Nanobody variants against a molybdate transport system substrate-binding protein

The target is the molybdate transport system substrate-binding protein from Burkholderiales.

Target sequence: MLQHILVRRSAPLLAGFMLLAAGAAHAADIRVVSSGGFAQAYKNLAPAYERASGDHLVSEWGPSMGTTKNAIPARLARGEPIDVVIMVGDALDKLMQEGRLVPGSKVVLANSPIACAVRRGAAKPDISTTEGLRSAFLKADKVAYSDSASGVYIETQLMNKLQISEQMQGKAAKIPATPVGEIIAHGQADFGCQQRSELLPVDGIDIVGLLPPEVQKMTQFSAALVPGGKEPEAGRALLRFLAAPANAGAIEATGLEPAAAPAPTPAMH

Starting nanobody, numbered sequentially along the chain: QVQLVESGGGLVQAGGSLRLSCAASGFTVSKDFMYWYRQAPGKEREWVAAIYPKKDRTEYADSVKGRFTISRDNAKNTVYLQMNSLKPEDTAVYYCYVHRFSDYWGQGTQVTVSA

All structures and binding changes described here are computed predictions, not laboratory measurements.

The first variant combines Phe101→Ala and Asp103→Asn in the nanobody's CDR3, and is predicted to impair binding. It removes an aromatic ring and a negative charge. Neither it nor the starting design can be placed reliably on the target, so there are no contacts to explain the decline. The starting design remains the incumbent, the best design so far.

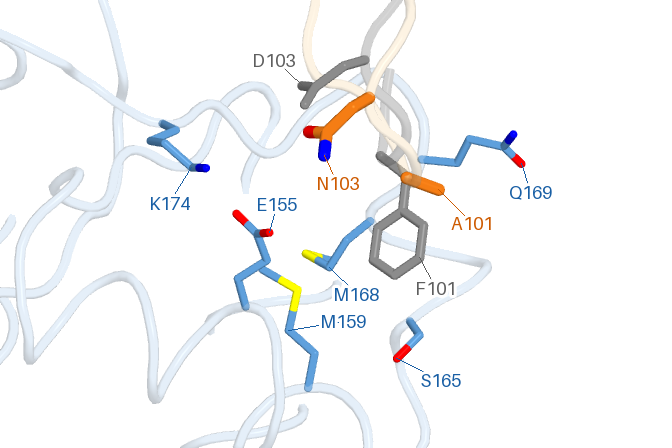
Phe101→Ala and Asp103→Asn near target Glu155, Met168 and Lys174, with old side chains in gray, new ones in orange and target residues in blue. Only one of the repeated predictions is pictured each time, with dashes for its possible hydrogen bonds; the text goes by what most predictions agree on, which may be fewer bonds.

With His99→Asp and Phe101→Tyr, also in CDR3, the modelled interaction gets weaker. The loop gains a negative charge and a hydroxyl, but its position on the target stays uncertain and neither mutation can be singled out. Both are dropped.

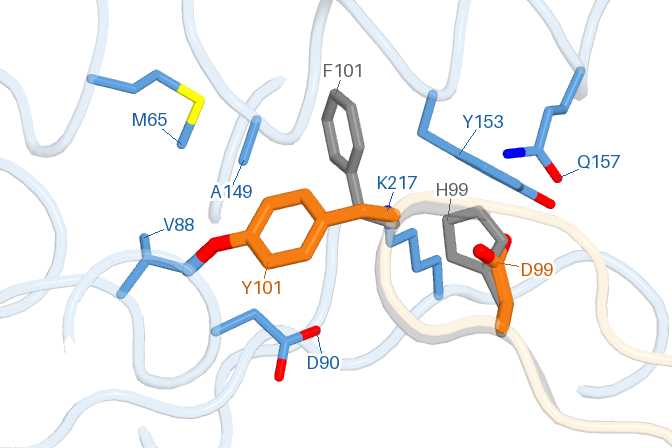
His99→Asp and Phe101→Tyr near target Met65, Asp90 and Tyr153, with the earlier binder overlaid on the variant's pose.

Pairing Asp32→Gln in CDR1 with Phe101→Leu raises predicted affinity. The nanobody now settles into a defined position, with Leu101 against the target's Met168 and Gln169, and Gln32 just grazing target Lys142 and Gly170. A branched aliphatic side chain is a natural partner for methionine and may fit here more easily than a rigid ring, though the removal of the charge at 32 could matter too. This variant becomes the incumbent.

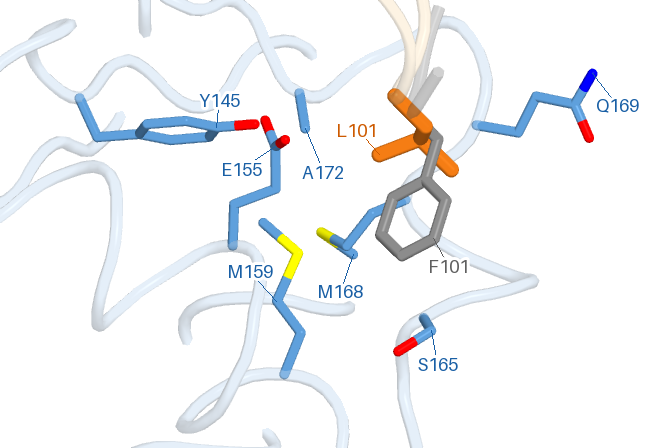
Phe101→Leu among target residues including Glu155, Met168, Gln169 and Ala172.

Phe33→Asp in CDR1 makes predicted affinity fall sharply. In the incumbent, the ring covers the target's Ala173, Ile175, Ile183 and Gln188, a largely nonpolar patch, whereas the variant has no dependable binding position. A short carboxylate would probably cover little of this surface and be costly to bury against it. Phe33 stays.

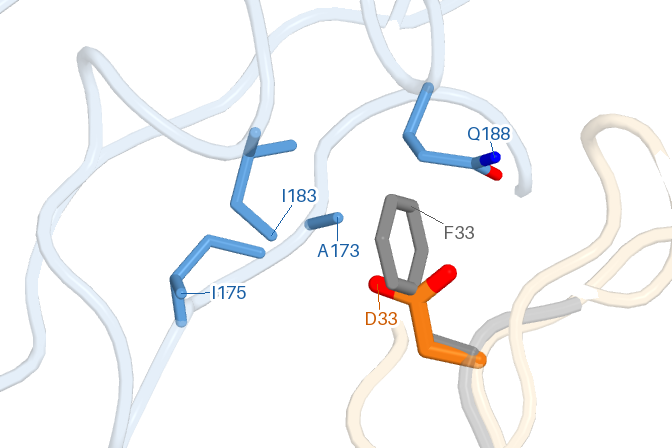
Phe33→Asp overlaid on the incumbent's pose, beside target Ala173, Ile175, Ile183 and Gln188.

Tyr35→Ile, further along CDR1, is predicted to impair binding severely. Tyr35 rests on the target's Pro176, and with isoleucine the arrangement of the complex becomes uncertain. Aromatic faces stack well on proline rings, and the result suggests that hydrophobicity alone cannot replace the tyrosine's shape and reach. The incumbent is kept.

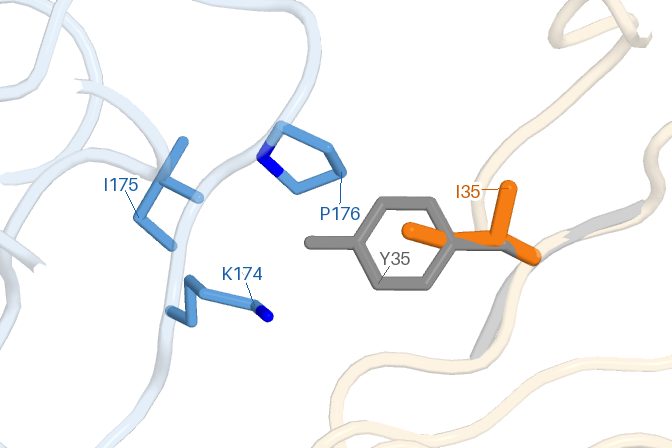
Tyr35→Ile overlaid on the incumbent's pose, beside target Lys174, Ile175 and Pro176.

The CDR2 mutations Tyr52→Trp and Arg57→Tyr together leave predicted affinity about the same. Trp52 retains the tyrosine's contact with target Ile183 and Gln188, and leans on target Thr178 where the tyrosine made a hydrogen bond. Tyr57 still lies against target His186 but lacks the arginine's hydrogen bond to it. Elsewhere, the nanobody's Gln32 moves onto target Gly170 and its Tyr37 leaves target Pro176. Extra packing may offset the missing hydrogen bonds, or those bonds may be worth little. Neither mutation is carried forward.

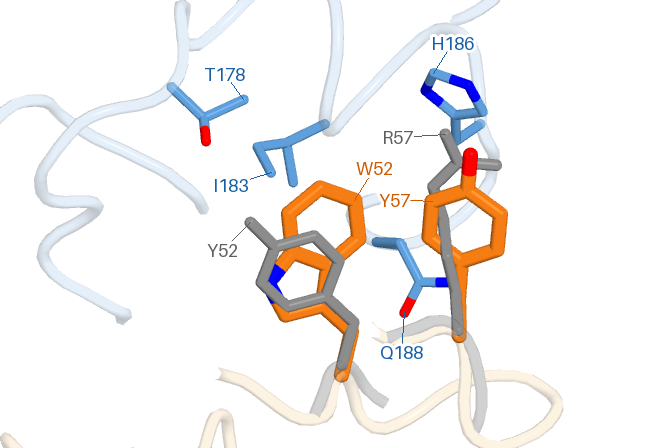
Tyr52→Trp and Arg57→Tyr with target Thr178, Ile183, His186 and Gln188, the earlier binder overlaid on the variant's pose.

When His99→Tyr is made in CDR3, the modelled interaction gets much weaker. The histidine hydrogen-bonds to the target's Tyr145 and Glu155 and sits against its Lys174, while the tyrosine variant cannot be positioned with confidence. Tyrosine is longer and carries its polar group at the tip, so it probably cannot reproduce the geometry of the compact imidazole. His99 is retained.

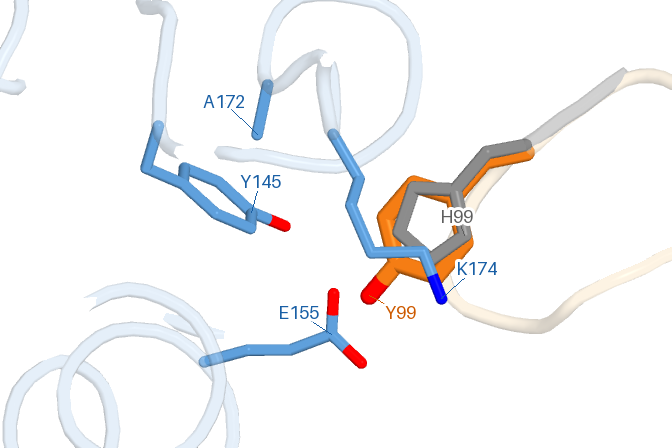
His99→Tyr overlaid on the incumbent's pose, among target Tyr145, Glu155, Ala172 and Lys174.

Pro53→Thr in CDR2 is predicted to improve binding greatly. The proline only brushes target Lys142 and Gln188, whereas Thr53 forms a backbone hydrogen bond with Gln188. Proline has no amide hydrogen and restricts the backbone, so replacing it plausibly lets the loop settle closer. Consistent with that, the nanobody's Phe33 gains contact with target Lys142, Lys54 forms a salt bridge with target Asp141, and Arg57 reaches target Gln188.

The gain comes despite losses: nanobody Tyr37 and Glu44 part from target Pro176 and Thr68 respectively, and His99 gives up its hydrogen bond to target Tyr145. The Thr53 variant is the new incumbent.

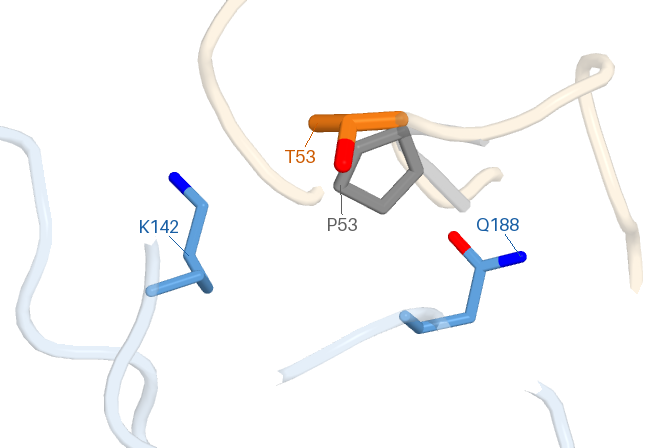
Pro53→Thr beside target Lys142 and Gln188.

Predicted affinity falls with Tyr52→Phe and Lys54→Arg, both in CDR2. Phe52 covers target Ile183 and Gln188 as the tyrosine does. Arg54 keeps the lysine's packing and backbone hydrogen bond with Gln188, exchanges the salt bridge to target Asp141 for one to Asp190, and adds a hydrogen bond to the backbone of target Gly187. Meanwhile the nanobody's Glu59 loses both its hydrogen bond and its packing with target Thr178. That loss may outweigh the arginine's new contacts, but it cannot be assigned to either mutation, and both are discarded.

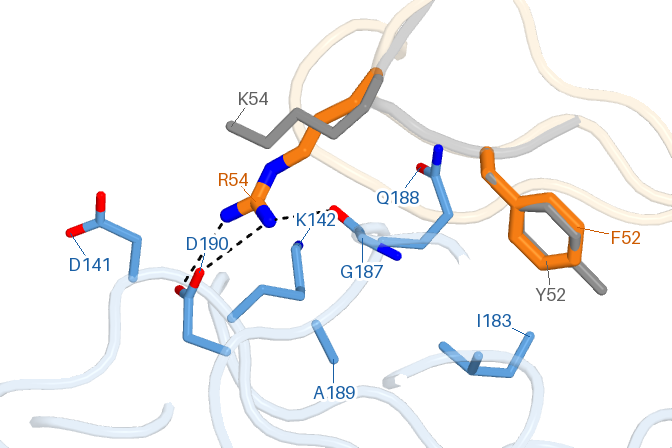
Tyr52→Phe and Lys54→Arg with target Asp141, Ile183, Gly187, Gln188 and Asp190.

Arg100→Leu in CDR3 makes the modelled interaction stronger. The contacts do not explain why: the arginine skims target Gln169 and Gly170, the leucine skims only Gln169, and the salt bridge between nanobody Lys54 and target Asp141 disappears. One possibility is that the loop benefits from shedding a long, flexible, charged side chain with no acidic partner. Leu100 joins the incumbent.

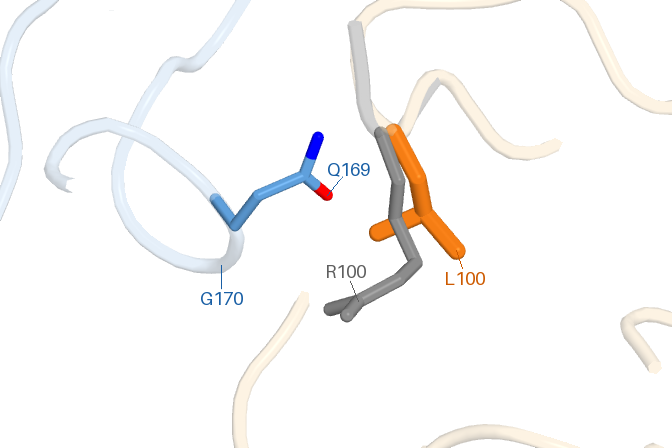
Arg100→Leu beside target Gln169 and Gly170.

Under Tyr52→His, predicted affinity falls steeply. The tyrosine's packing on target Ile183 and Gln188 gives way to a complex with no reliable orientation. Histidine is aromatic but smaller and more polar, and is likely a poor cover for the isoleucine. Tyr52 remains.

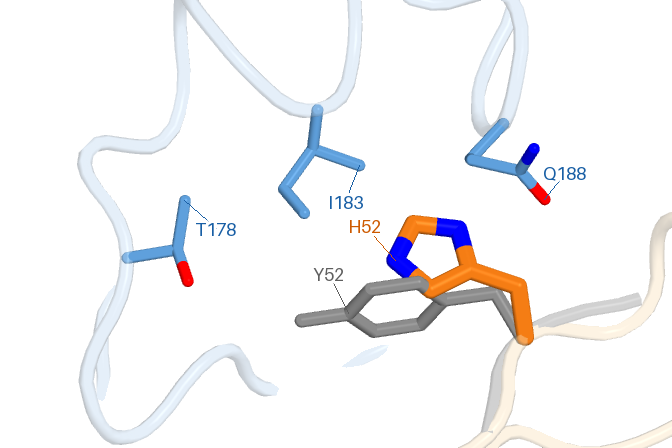
Tyr52→His overlaid on the incumbent's pose, near target Thr178, Ile183 and Gln188.

A variant carrying Tyr35→Phe and Leu100→Phe is predicted to impair binding heavily. Phe35 still stacks on target Pro176, Phe100 lies against target Gln169 and Gly170 where the leucine hardly made contact, and His99 regains its hydrogen bond to target Tyr145. However, the nanobody's Leu101 loses its packing on target Glu155, Met168 and Ala172. The bulkier ring at 100 may pull its neighbor out of place, although a role for the missing hydroxyl at 35 cannot be excluded. The incumbent stands.

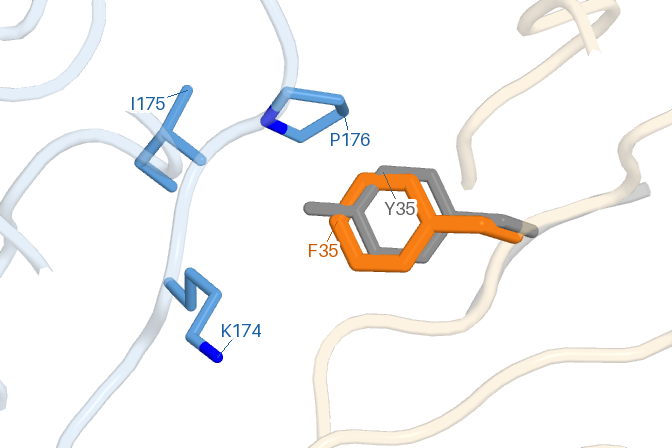
Tyr35→Phe beside target Lys174, Ile175 and Pro176.

Tyr35→Lys leaves the modelled interaction far weaker. The ring's contact with target Pro176 is gone, and no trustworthy placement emerges. Lysine has length but no flat face to offer the proline, and it would bring a positive charge near target Lys174. As with isoleucine, the missing ring is a likely cause, and the mutation is not kept.

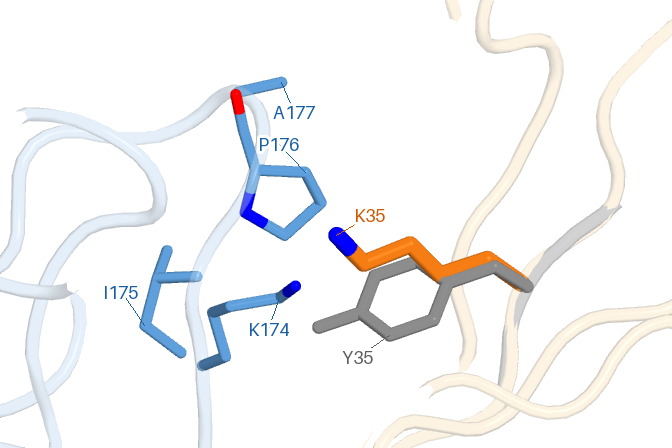
Tyr35→Lys overlaid on the incumbent's pose, near target Lys174, Ile175, Pro176 and Ala177.

Phe33→Gly brings a large fall in predicted affinity. The incumbent's phenylalanine spans target Lys142, Ala173, Ile175, Ile183 and Gln188, and without it the binding mode is unresolved. Glycine adds no charge, so this result and the aspartate one together suggest that the ring's packing is itself needed, although glycine may also loosen the loop. The incumbent is unchanged.

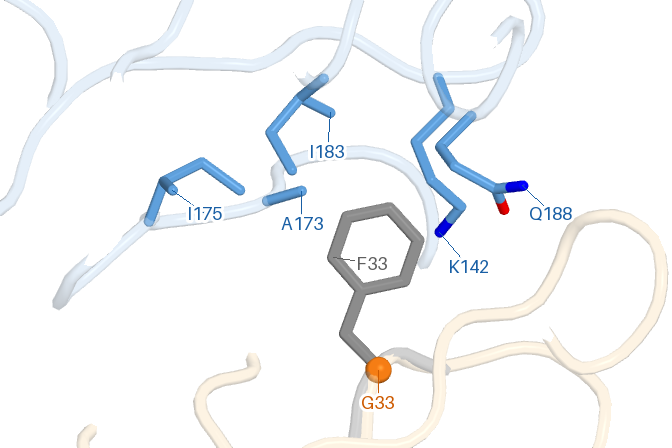
Phe33→Gly overlaid on the incumbent's pose, with target Lys142, Ala173, Ile175, Ile183 and Gln188.

Tyr52→Arg is predicted to impair binding substantially. Where the tyrosine lies on target Ile183 and Gln188, the arginine variant yields no dependable contacts. Like histidine, it offers a more polar group to a partly nonpolar surface, which probably favors a large, uncharged ring. The incumbent keeps Tyr52.

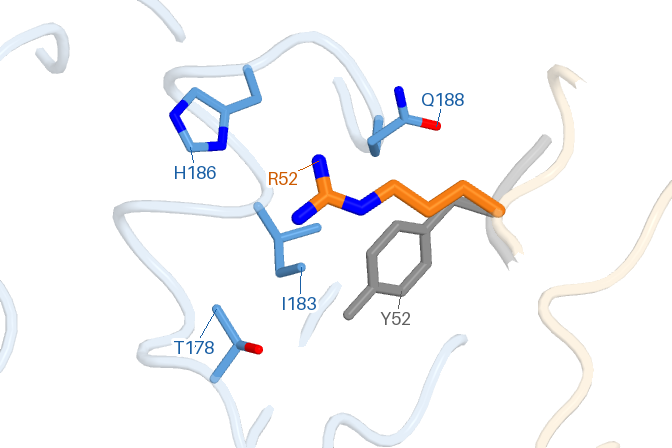
Tyr52→Arg overlaid on the incumbent's pose, near target Thr178, Ile183, His186 and Gln188.

The best design overall carries Asp32→Gln, Pro53→Thr, Arg100→Leu and Phe101→Leu. Its predicted affinity is far above that of the starting nanobody, and its interface is modelled with confidence.

Final sequence: QVQLVESGGGLVQAGGSLRLSCAASGFTVSKQFMYWYRQAPGKEREWVAAIYTKKDRTEYADSVKGRFTISRDNAKNTVYLQMNSLKPEDTAVYYCYVHLLSDYWGQGTQVTVSA

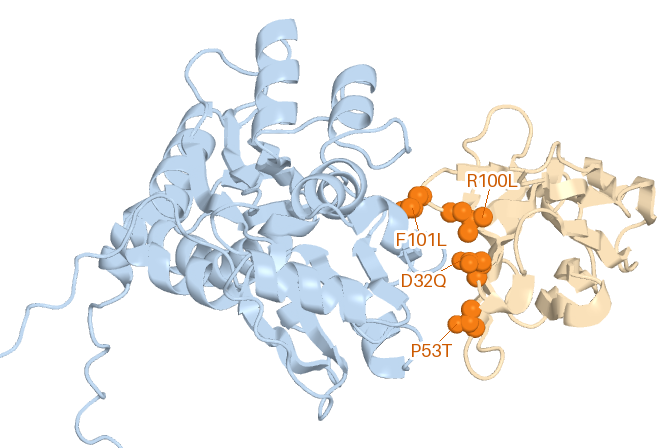
The final complex, with the target in pale blue, the nanobody in pale orange and side chains that differ from the start as orange spheres.

The predictions favor a binder that lays aromatic rings over the target's nonpolar surface: Phe33 on the patch formed by Ala173, Ile175 and Ile183, Tyr35 on Pro176, and Tyr52 on Ile183 and Gln188. Tryptophan appears tolerable at 52, though it was tried only alongside another mutation. In CDR2 they favor Thr53 over proline, with backbone hydrogen bonds from positions 53 and 54 to target Gln188. Nanobody Arg57 and Glu59 add hydrogen bonds to target His186 and Thr178, and framework Trp47 rests on target Ala177, though none of these was tested alone.

In CDR3, the favored arrangement has the compact His99 bonded to target Glu155, leucine rather than arginine at 100, and Leu101 seated against target Glu155, Met168, Gln169 and Ala172. Asp103 forms a salt bridge with target Lys174, and in CDR1 Gln32 hydrogen-bonds to the backbone of target Gly170.

The predictions argue against replacing the rings at 33 and 35 with small, aliphatic or charged side chains, against histidine or arginine at 52, and against tyrosine at 99. They also suggest caution with new contacts that come at the expense of Leu101's packing or Glu59's hold on target Thr178.